Interviewer: What stands out on this target, a blue (type 1) copper domain-containing protein from Natrialbaceae?

Designer: A loop glutamate that the antibody Fv's first light-chain loop surrounds with hydrogen bonds and packing. Every structure here is computed, and every verdict on binding is a prediction too.

Interviewer: The target sequence is: MTRDSAISRRTALKLTGGAAATALVAGCNDNGNGNGEDDDADAEPDGFEIEPGTEIEFDAQTPGWVGMEPAEIDGEENPTLILEEGEEYTMGWNEGDGAEHNIEIRDDGGDVVDDLQTEEVTEGGEDQFLTFEASSEMAAYVCDPHETTMNGDLVVE

The starting Fv is: VH: QVQLVQSGAEVKKPGSSVKVSCKASGYTFSDQAIHWVRQAPGQGLEWMGVIFPRRGKADYNQRFKGRVTITADESTSTAYMELSSLRSEDTAVYYCARVNFWVGAALYWGQGTLVTVSS VL: DIVMTQTPLSLSVTPGQPASISCRSSRSLSFLNSPGYLHWYLQKPGQSPQLLIYKASNRAIGVPDRFSGSGSGTDFTLKISRVEAEDVGVYYCSQSFVEPYTFGQGTKLEIK

The two are predicted to dock like this:
């Protein structure tokens, strides 16, 4: 998806962290002259559709989540994942860079959804995988201590 | 709406300590980090450290190691920065800030707290 | 620590004219295909910093489109296509690539 001079409701919530959702919905209708905003959307991959029941695996690197499985996301930095609402997924990491990481699922406001979070550890493994039913409030997967660099979008359809 | 409200200005003597508060509202305090940044008069911005309230874990800029303590009280949704062994060069405006994780940058800032250290 | 170096340190600009500020980091702020973890803030007189540009080129909500950012790796630029009176203040670049987060020295913009 190359462009859109209008800011969608979801994008506006991301830019503010979700805290002003009501005001942003009204303001988001004014797409205005956001000339530079499209560079982020144009450079971003469209997202990877993930088959229900898939175990999604990352390599946990401080400057970004690196996709490993499924093969479609292999080598992708902070891949956008398109999930089907109501379907079950598993997501986590085994390999990392030796820094402390966790994985958690957040809503548009940045709050953890349904306590879907792991403990902060230096080595991955089974305890670093979340199994969850995709719901429309889920917006991102994030490493809490590295939230500025290790965050990717969840799009639940 | 996310809001960060800081405690008021303070005048301190050299050798004492100061504790600045930052009360957060409009989000789940325990889930999101609070950063501290200071600015000496006529100078630039300097990152001091961060607290992750759920884990009670703080990381510090090493230049302040041993003098700064950053804490959080989840029951009051308040973060604190305490700077000890104050000197005149610690005179600054102290800001708390919350990084918006979508953008990777500090979108929300407190109003700043002036701390003046003078004899 | 990543050192952020801004040039120039001050600008005096006639209203309606363009302005450009450079920021150089001591190491790359890009990972794989990321845009770069470089941000621009404006601190107007007497105010807290406010975010203008995040991740090199993205305008924060409410920021006028006369502001644009570009660059990657170690070299980044903030441009103001037509300076207005409300643009007065100090501009800082900042990196959130690794702790400690660091800022450039600031660029003071004044109207002449």
């Amino acid at each position: 998806m190359t462009r859109d001079s209008a800011i969608s409701r979801r994008t506006a919530l991301k830019l503010t962290g979700g805290a002003a959702a009501t005001a942003l919905v009204a303001g988001c209708n004014d797409n205005g002259n956001g000339n530079g905003e499209d560079d982020d959307a144009d450079a971003e991959p469209d997202g990877f559709e993930i088959e229900p029941g898939t175990e999604i695996e990352f390599d946990a690197q401080t400057p970004g989540w690196v996709g490993m499985e499924p093969a479609e996301i292999d080598g992708e930095e902070n891949p956008t994942l398109i999930l089907e609402e109501g379907e079950e997924y598993t997501m986590g990491w085994n390999e990392g860079d030796g820094a402390e990481h966790n994985i958690e699922i957040r809503d548009d406001g940045g709050d953890v959804v349904d306590d879907l979070q792991t403990e902060e550890v230096t080595e991955g493994g089974e305890d670093q995988f979340l199994t969850f039913e995709a719901s429309s409030e889920m917006a991102a997967y994030v490493c809490d201590p590295h939230e500025t660099t290790m965050n990717g979008d969840l799009v639940v359809e | 709406q996310v809001q960060l409200v800081q405690s008021g200005a303070e005048v301190k003597k050299p050798g004492s300590s100061v504790k600045v508060s930052c009360k957060a509202s409009g989000y789940t305090f325990s889930d999101q980090a609070i950063h501290w940044v200071r600015q000496a008069p006529g100078q630039g911005l300097e990152w001091m450290g961060v607290i992750f309230p759920r884990r009670g874990k703080a990381d510090y800029n090493q230049r302040f190691k041993g003098r700064v303590t950053i804490t959080a009280d989840e029951s009051t949704s308040t973060a604190y920065m305490e700077l000890s062994s104050l000197r005149s060069e610690d005179t600054a405006v102290y800001y708390c800030a919350r990084v918006n994780f979508w953008v990777g940058a500090a979108l929300y800032w407190g109003q700043g707290t002036l701390v003046t250290v003078s004899s | 620590d990543i050192v952020m170096t801004q040039t120039p340190l001050s600008l005096s600009v006639t209203p309606g004219q363009p302005a450009s500020i450079s920021c150089r980091s001591s190491r790359s702020l890009s990972f794989l295909n990321s845009p770069g973890y470089l941000h621009w803030y404006l601190q107007k007189p007497g105010q807290s910093p406010q975010l203008l540009i995040y991740k090199a080129s993205n305008r924060a909500i409410g920021v006028p489109d006369r502001f644009s950012g570009s660059g990657s790796g170690t070299d980044f630029t903030l441009k103001i296509s037509r300076v207005e009176a409300e643009d007065v203040g100090v501009y800082y670049c900042s990196q959130s690539f690794v702790e400690p987060y660091t800022f450039g020295q600031g660029t003071k913009l004044e109207i002449k």

H: and L: mark the binder's heavy and light chains, numbered sequentially, and target residues have no prefix. In CDR-H3, H:W102 packs against K14, A139 and A140. Is H:W102->Y an upgrade?

Designer: No, it's a large predicted downgrade. Tyrosine keeps K14 and hydrogen-bonds to D108, but leaves the alanines, and the pose shifts. The smaller ring probably cannot span this patch.

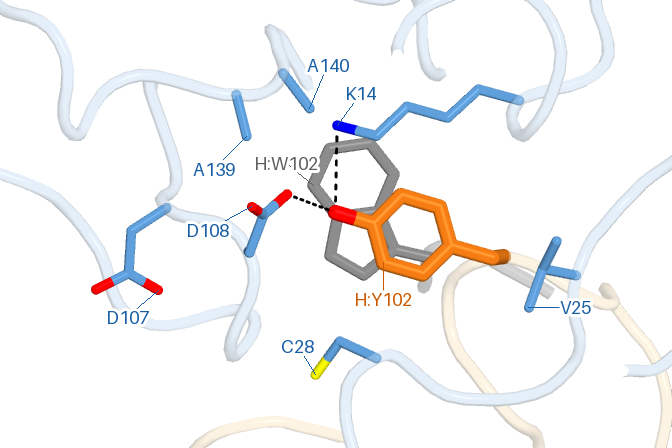
H:W102->Y near K14, D108, A139 and A140, with the old side chain gray, the new one orange and target residues blue. Here and below, any dashes link polar atoms that lie close in one sampled model; the text goes by what most predictions agree on, which may be fewer bonds.

Interviewer: L:F31, in CDR-L1, lies against Q61, P63, G64, V66 and that glutamate, E77. How would you classify L:F31->I?

Designer: As strongly affinity-reducing in the model. Isoleucine loses G64 and E77, the binder moves, and neighboring backbone bonds to E77 disappear. A flat ring seems to suit this surface better than a branched chain.

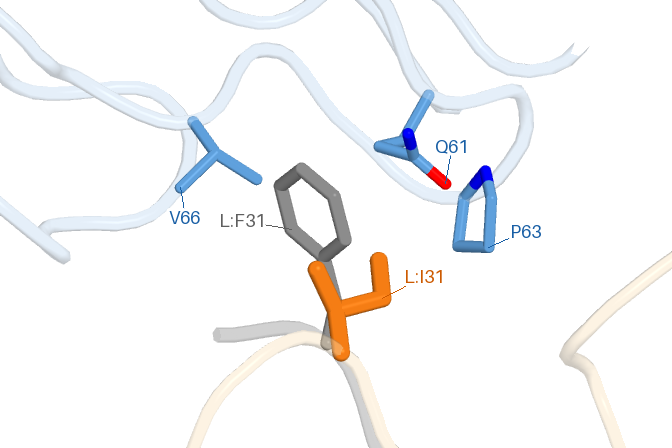
L:F31->I by Q61, P63 and V66, with the old binder overlaid on the new pose.

Interviewer: H:Y108, in CDR-H3, hydrogen-bonds to the T16 backbone. Could H:Y108->A boost binding?

Designer: No, predicted binding stays level. Alanine makes no lasting contact, and small gains and losses appear elsewhere, so that bond looks dispensable.

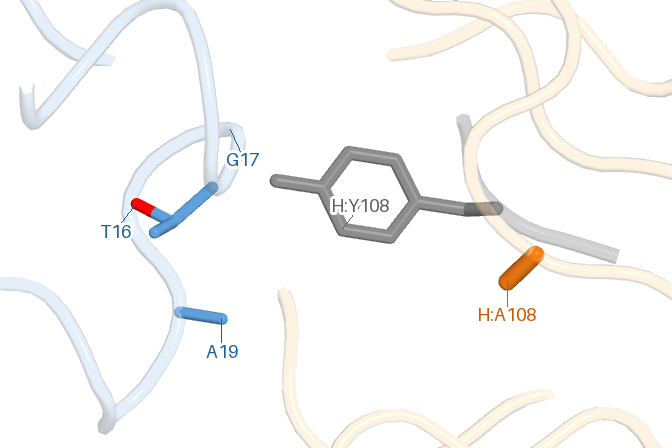
H:Y108->A near T16, G17 and A19.

Interviewer: L:S34, in CDR-L1, bonds to E77 through both backbone and side chain. Suppose L:S34->N were present. Would the binder be poorer?

Designer: Yes, much poorer, by prediction. Asparagine only grazes E77, the pose changes, and CDR-H3 loses some packing. The larger side chain may disturb the loop's fit around the glutamate.

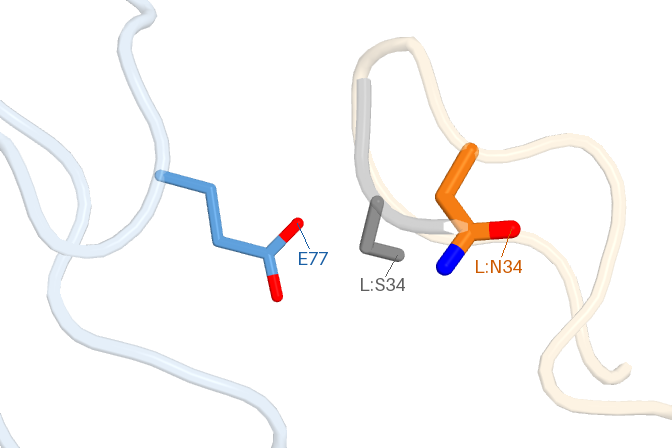
L:S34->N beside E77.

Interviewer: L:S96, in CDR-L3, rests on T148 and bonds to it through its backbone. Is L:S96->A an upgrade?

Designer: No, it's a sideways move in the prediction. Alanine merely brushes T148 and T149, suggesting the serine's contact contributes little.

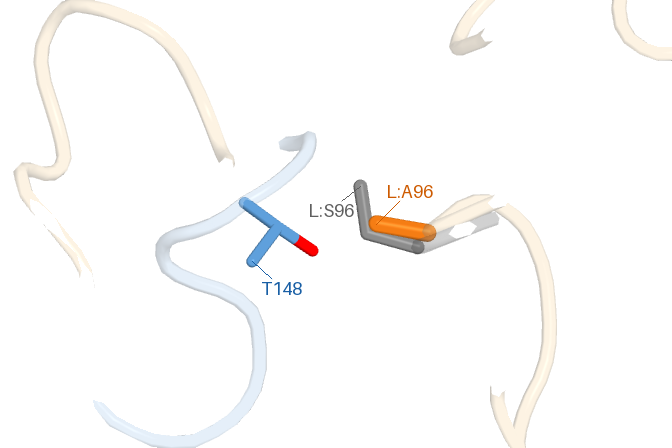
L:S96->A beside T148.

Interviewer: Framework residue L:Y54 packs against the target's L15. How does L:Y54->K classify?

Designer: Strongly affinity-reducing, as computed. The mutant has no reliable pose, so its contacts cannot be read. A charge may be unwelcome beside that leucine, but this is a guess.

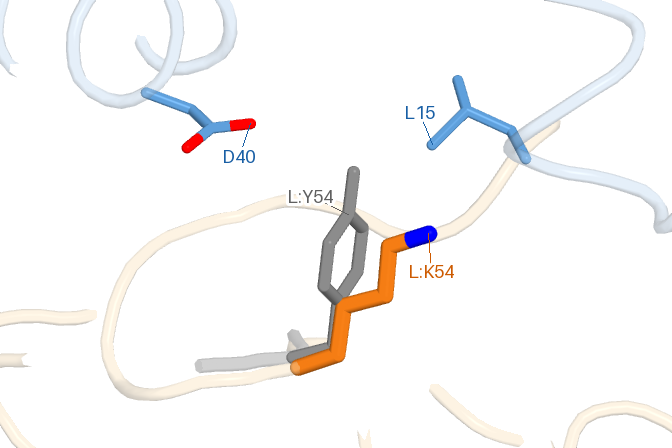
L:Y54->K overlaid on the earlier pose, near the target's L15 and D40.

Interviewer: H:V103, in CDR-H3, also touches L15. Could H:V103->Q strengthen binding?

Designer: No, it is expected to stay level. Glutamine hydrogen-bonds to the backbone of K14 and L15, apparently an even trade for the nonpolar contact.

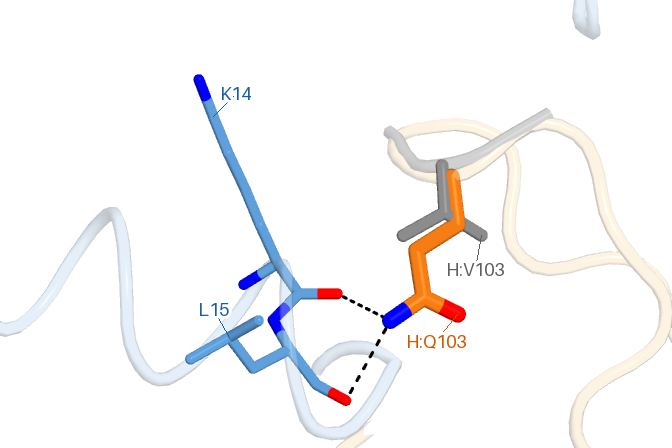
H:V103->Q beside K14 and L15.

Interviewer: Back to H:Y108 and its bond to T16. Would H:Y108->N make a poorer binder?

Designer: No, one predicted to be about as good. Like alanine, asparagine has no stable contact, again suggesting a tolerant position.

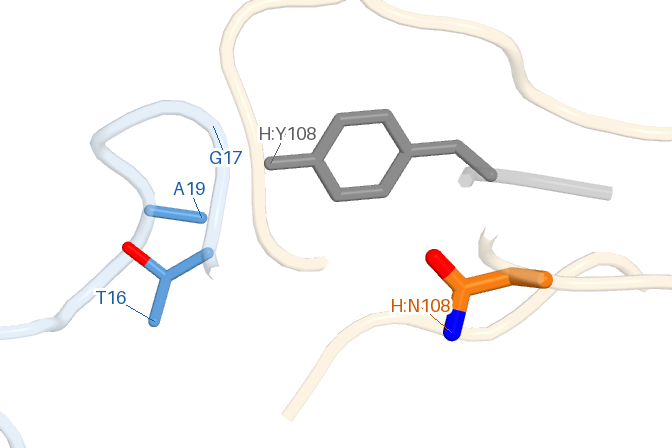
H:Y108->N near T16, G17 and A19.

Interviewer: L:Y37, in CDR-L1, packs against T149 and hydrogen-bonds to E77 and the P63 backbone. Is L:Y37->G an upgrade?

Designer: No, a predicted downgrade. Glycine loses those contacts, and the L:S34 side chain releases E77. Removing the ring probably leaves a gap and loosens the loop.

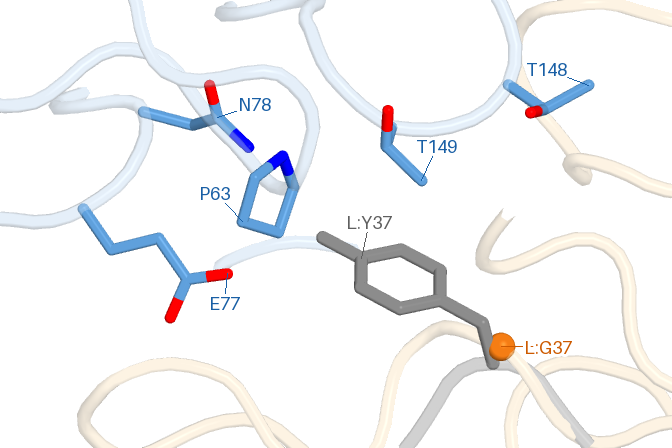
L:Y37->G near P63, E77 and T149.

Interviewer: H:Q32, in CDR-H1, hydrogen-bonds to the G109 backbone. How would you classify H:Q32->R?

Designer: Affinity-enhancing in the model, so this mutant becomes the working design. Arginine forms a salt bridge with E147, and H:V99 now packs against E147 too. That pairing plausibly outweighs the repulsion from nearby R106 and the lost contact between H:V103 and L15.

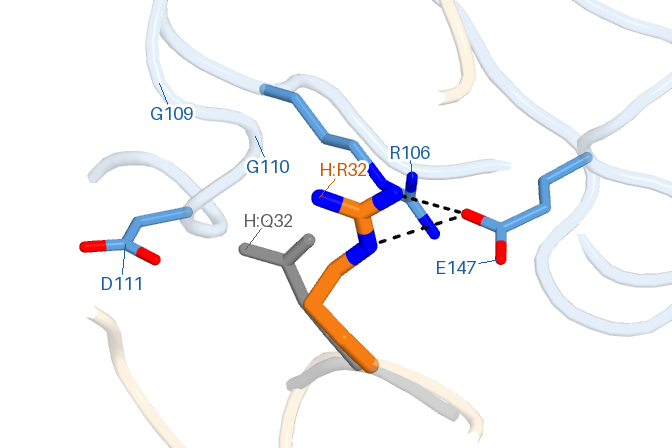
H:Q32->R among R106, G109 and E147.

Interviewer: L:F97, in CDR-L3, sits against P63. Could L:F97->L add affinity to this working design?

Designer: No, it likely reduces binding, according to the model. Leucine still touches P63, but the pose shifts and heavy-chain contacts with D111, V112 and Q117 are lost. Aromatic rings pack well on proline, which may help hold the orientation.

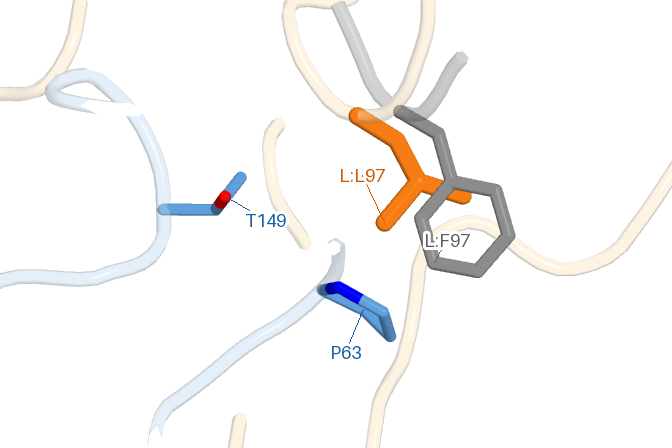
L:F97->L near P63 and T149.

Interviewer: L:N58, in CDR-L2, has no persistent target contact. Would L:N58->D make the binder poorer?

Designer: No, predicted binding is about the same. Aspartate also stays clear of the target, and the edit is not kept.

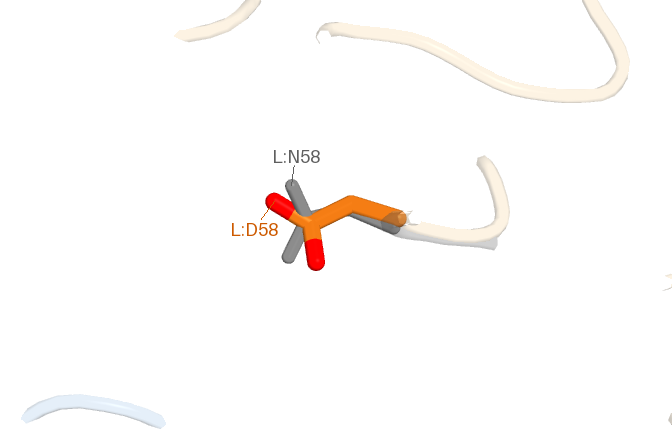
L:N58->D, with no target residue close enough to draw.

Interviewer: In the working design, L:Y37 packs against T149 and bonds to its backbone. Is L:Y37->F an upgrade?

Designer: Yes, a predicted upgrade, and it joins H:Q32->R in the working design. Phenylalanine keeps the T149 packing, the L:S34 side-chain bond to E77 returns, and L:I61 reaches I7. Taken with the glycine mutant, this suggests the ring is useful and the hydroxyl expendable.

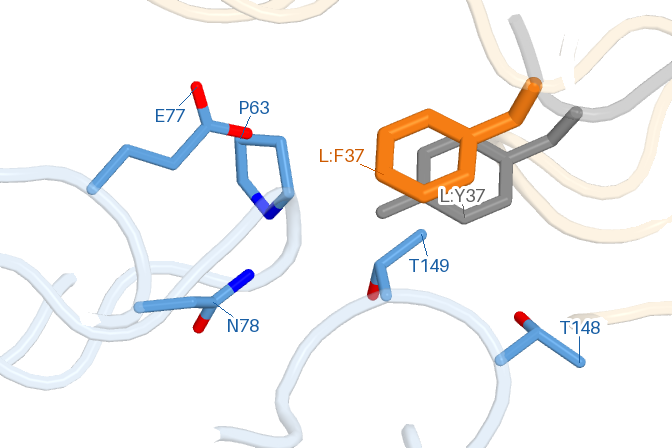
L:Y37->F near P63, E77 and T149.

Interviewer: L:N58 still makes no regular contact. How does L:N58->D classify on this background?

Designer: As strongly affinity-reducing in the prediction, with no dependable pose. The contacts don't explain it. Added negative charge might disfavor this acidic target, but the same edit was neutral before, so the cause is uncertain.

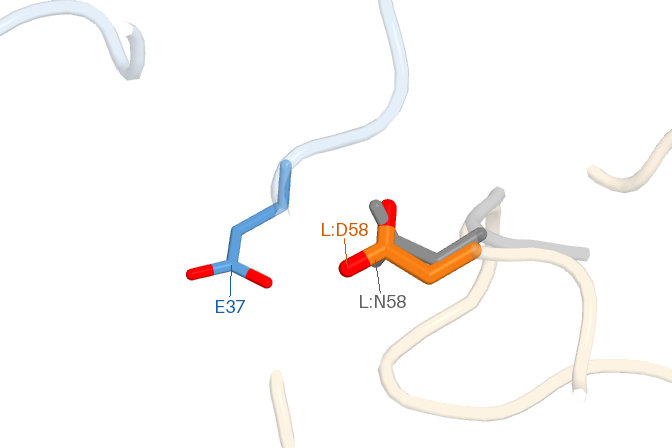
L:N58->D overlaid on the earlier pose, near E37.

Interviewer: H:W102 now bonds to the D108 backbone as well as covering K14, A139 and A140. Could H:W102->Y boost binding here?

Designer: No, the model expects weaker binding, though the drop is smaller than before. Tyrosine retains only K14. It loses the alanines on both backgrounds, which points to the value of tryptophan's larger surface.

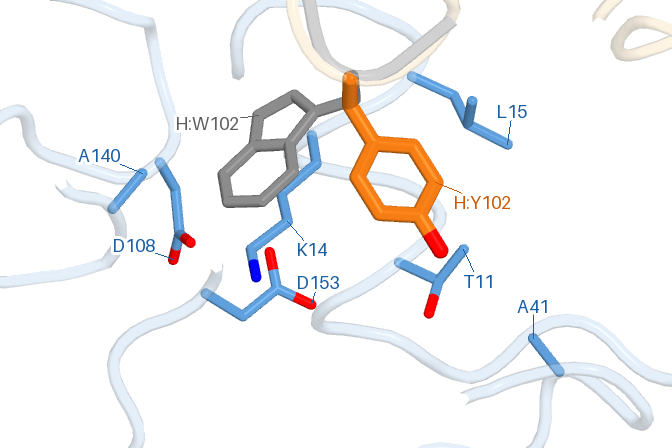
H:W102->Y near K14, D108 and A140.

Interviewer: L:L32, in CDR-L1, packs against V66 and E77. Suppose we had L:L32->A. Would the binder be poorer?

Designer: Yes, far poorer in the prediction. Alanine touches E77 and bonds to it through its backbone, but misses V66, while H:N100 and H:Y108 lose contacts around K14 to G17. Leucine's nonpolar reach probably helps seat the loop.

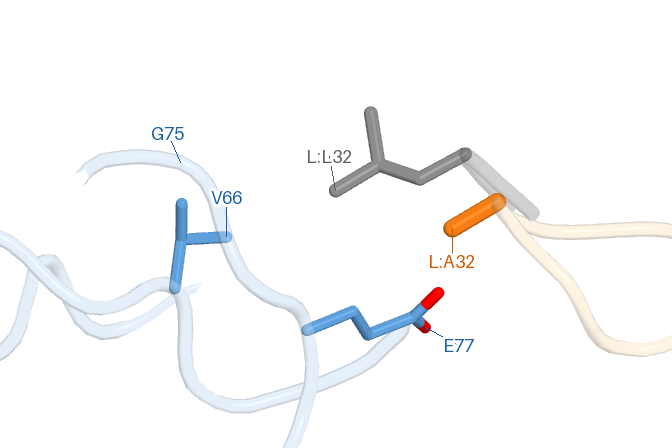
L:L32->A near V66, G75 and E77.

Interviewer: Which design comes out best overall?

Designer: The one carrying H:Q32->R/L:Y37->F. It is predicted to bind better than the start, with a confidently modelled interface.

Its sequence is: VH: QVQLVQSGAEVKKPGSSVKVSCKASGYTFSDRAIHWVRQAPGQGLEWMGVIFPRRGKADYNQRFKGRVTITADESTSTAYMELSSLRSEDTAVYYCARVNFWVGAALYWGQGTLVTVSS VL: DIVMTQTPLSLSVTPGQPASISCRSSRSLSFLNSPGFLHWYLQKPGQSPQLLIYKASNRAIGVPDRFSGSGSGTDFTLKISRVEAEDVGVYYCSQSFVEPYTFGQGTKLEIK

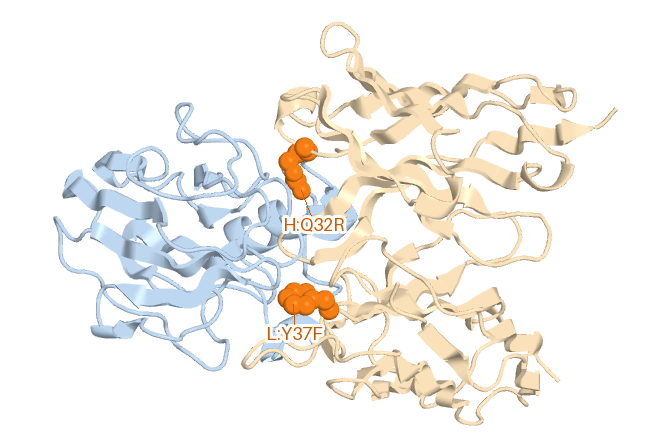
The final complex, with the target pale blue, the binder pale orange and the changed side chains as orange spheres.

Interviewer: So what does this target want from a binder?

Designer: The predictions favor substantial nonpolar side chains around P63, V66, E77 and T149: phenylalanine at L:31, L:37 and L:97, and leucine at L:32, with a small serine at L:34 beside E77. On the heavy chain they favor tryptophan at H:102 over K14, A139 and A140, and arginine at H:32 facing E147.

H:F101 also packs broadly around V142 and N151, and H:R54, H:R55 and H:K57 pair with the acidic patch of E100, E104, E120 and D144, though no mutant tests them. H:103, H:108 and L:96 tolerate the substitutions tried. The predictions argue against shrinking the main packing residues, asparagine at L:34, lysine in place of L:Y54 and, less consistently, aspartate at L:58.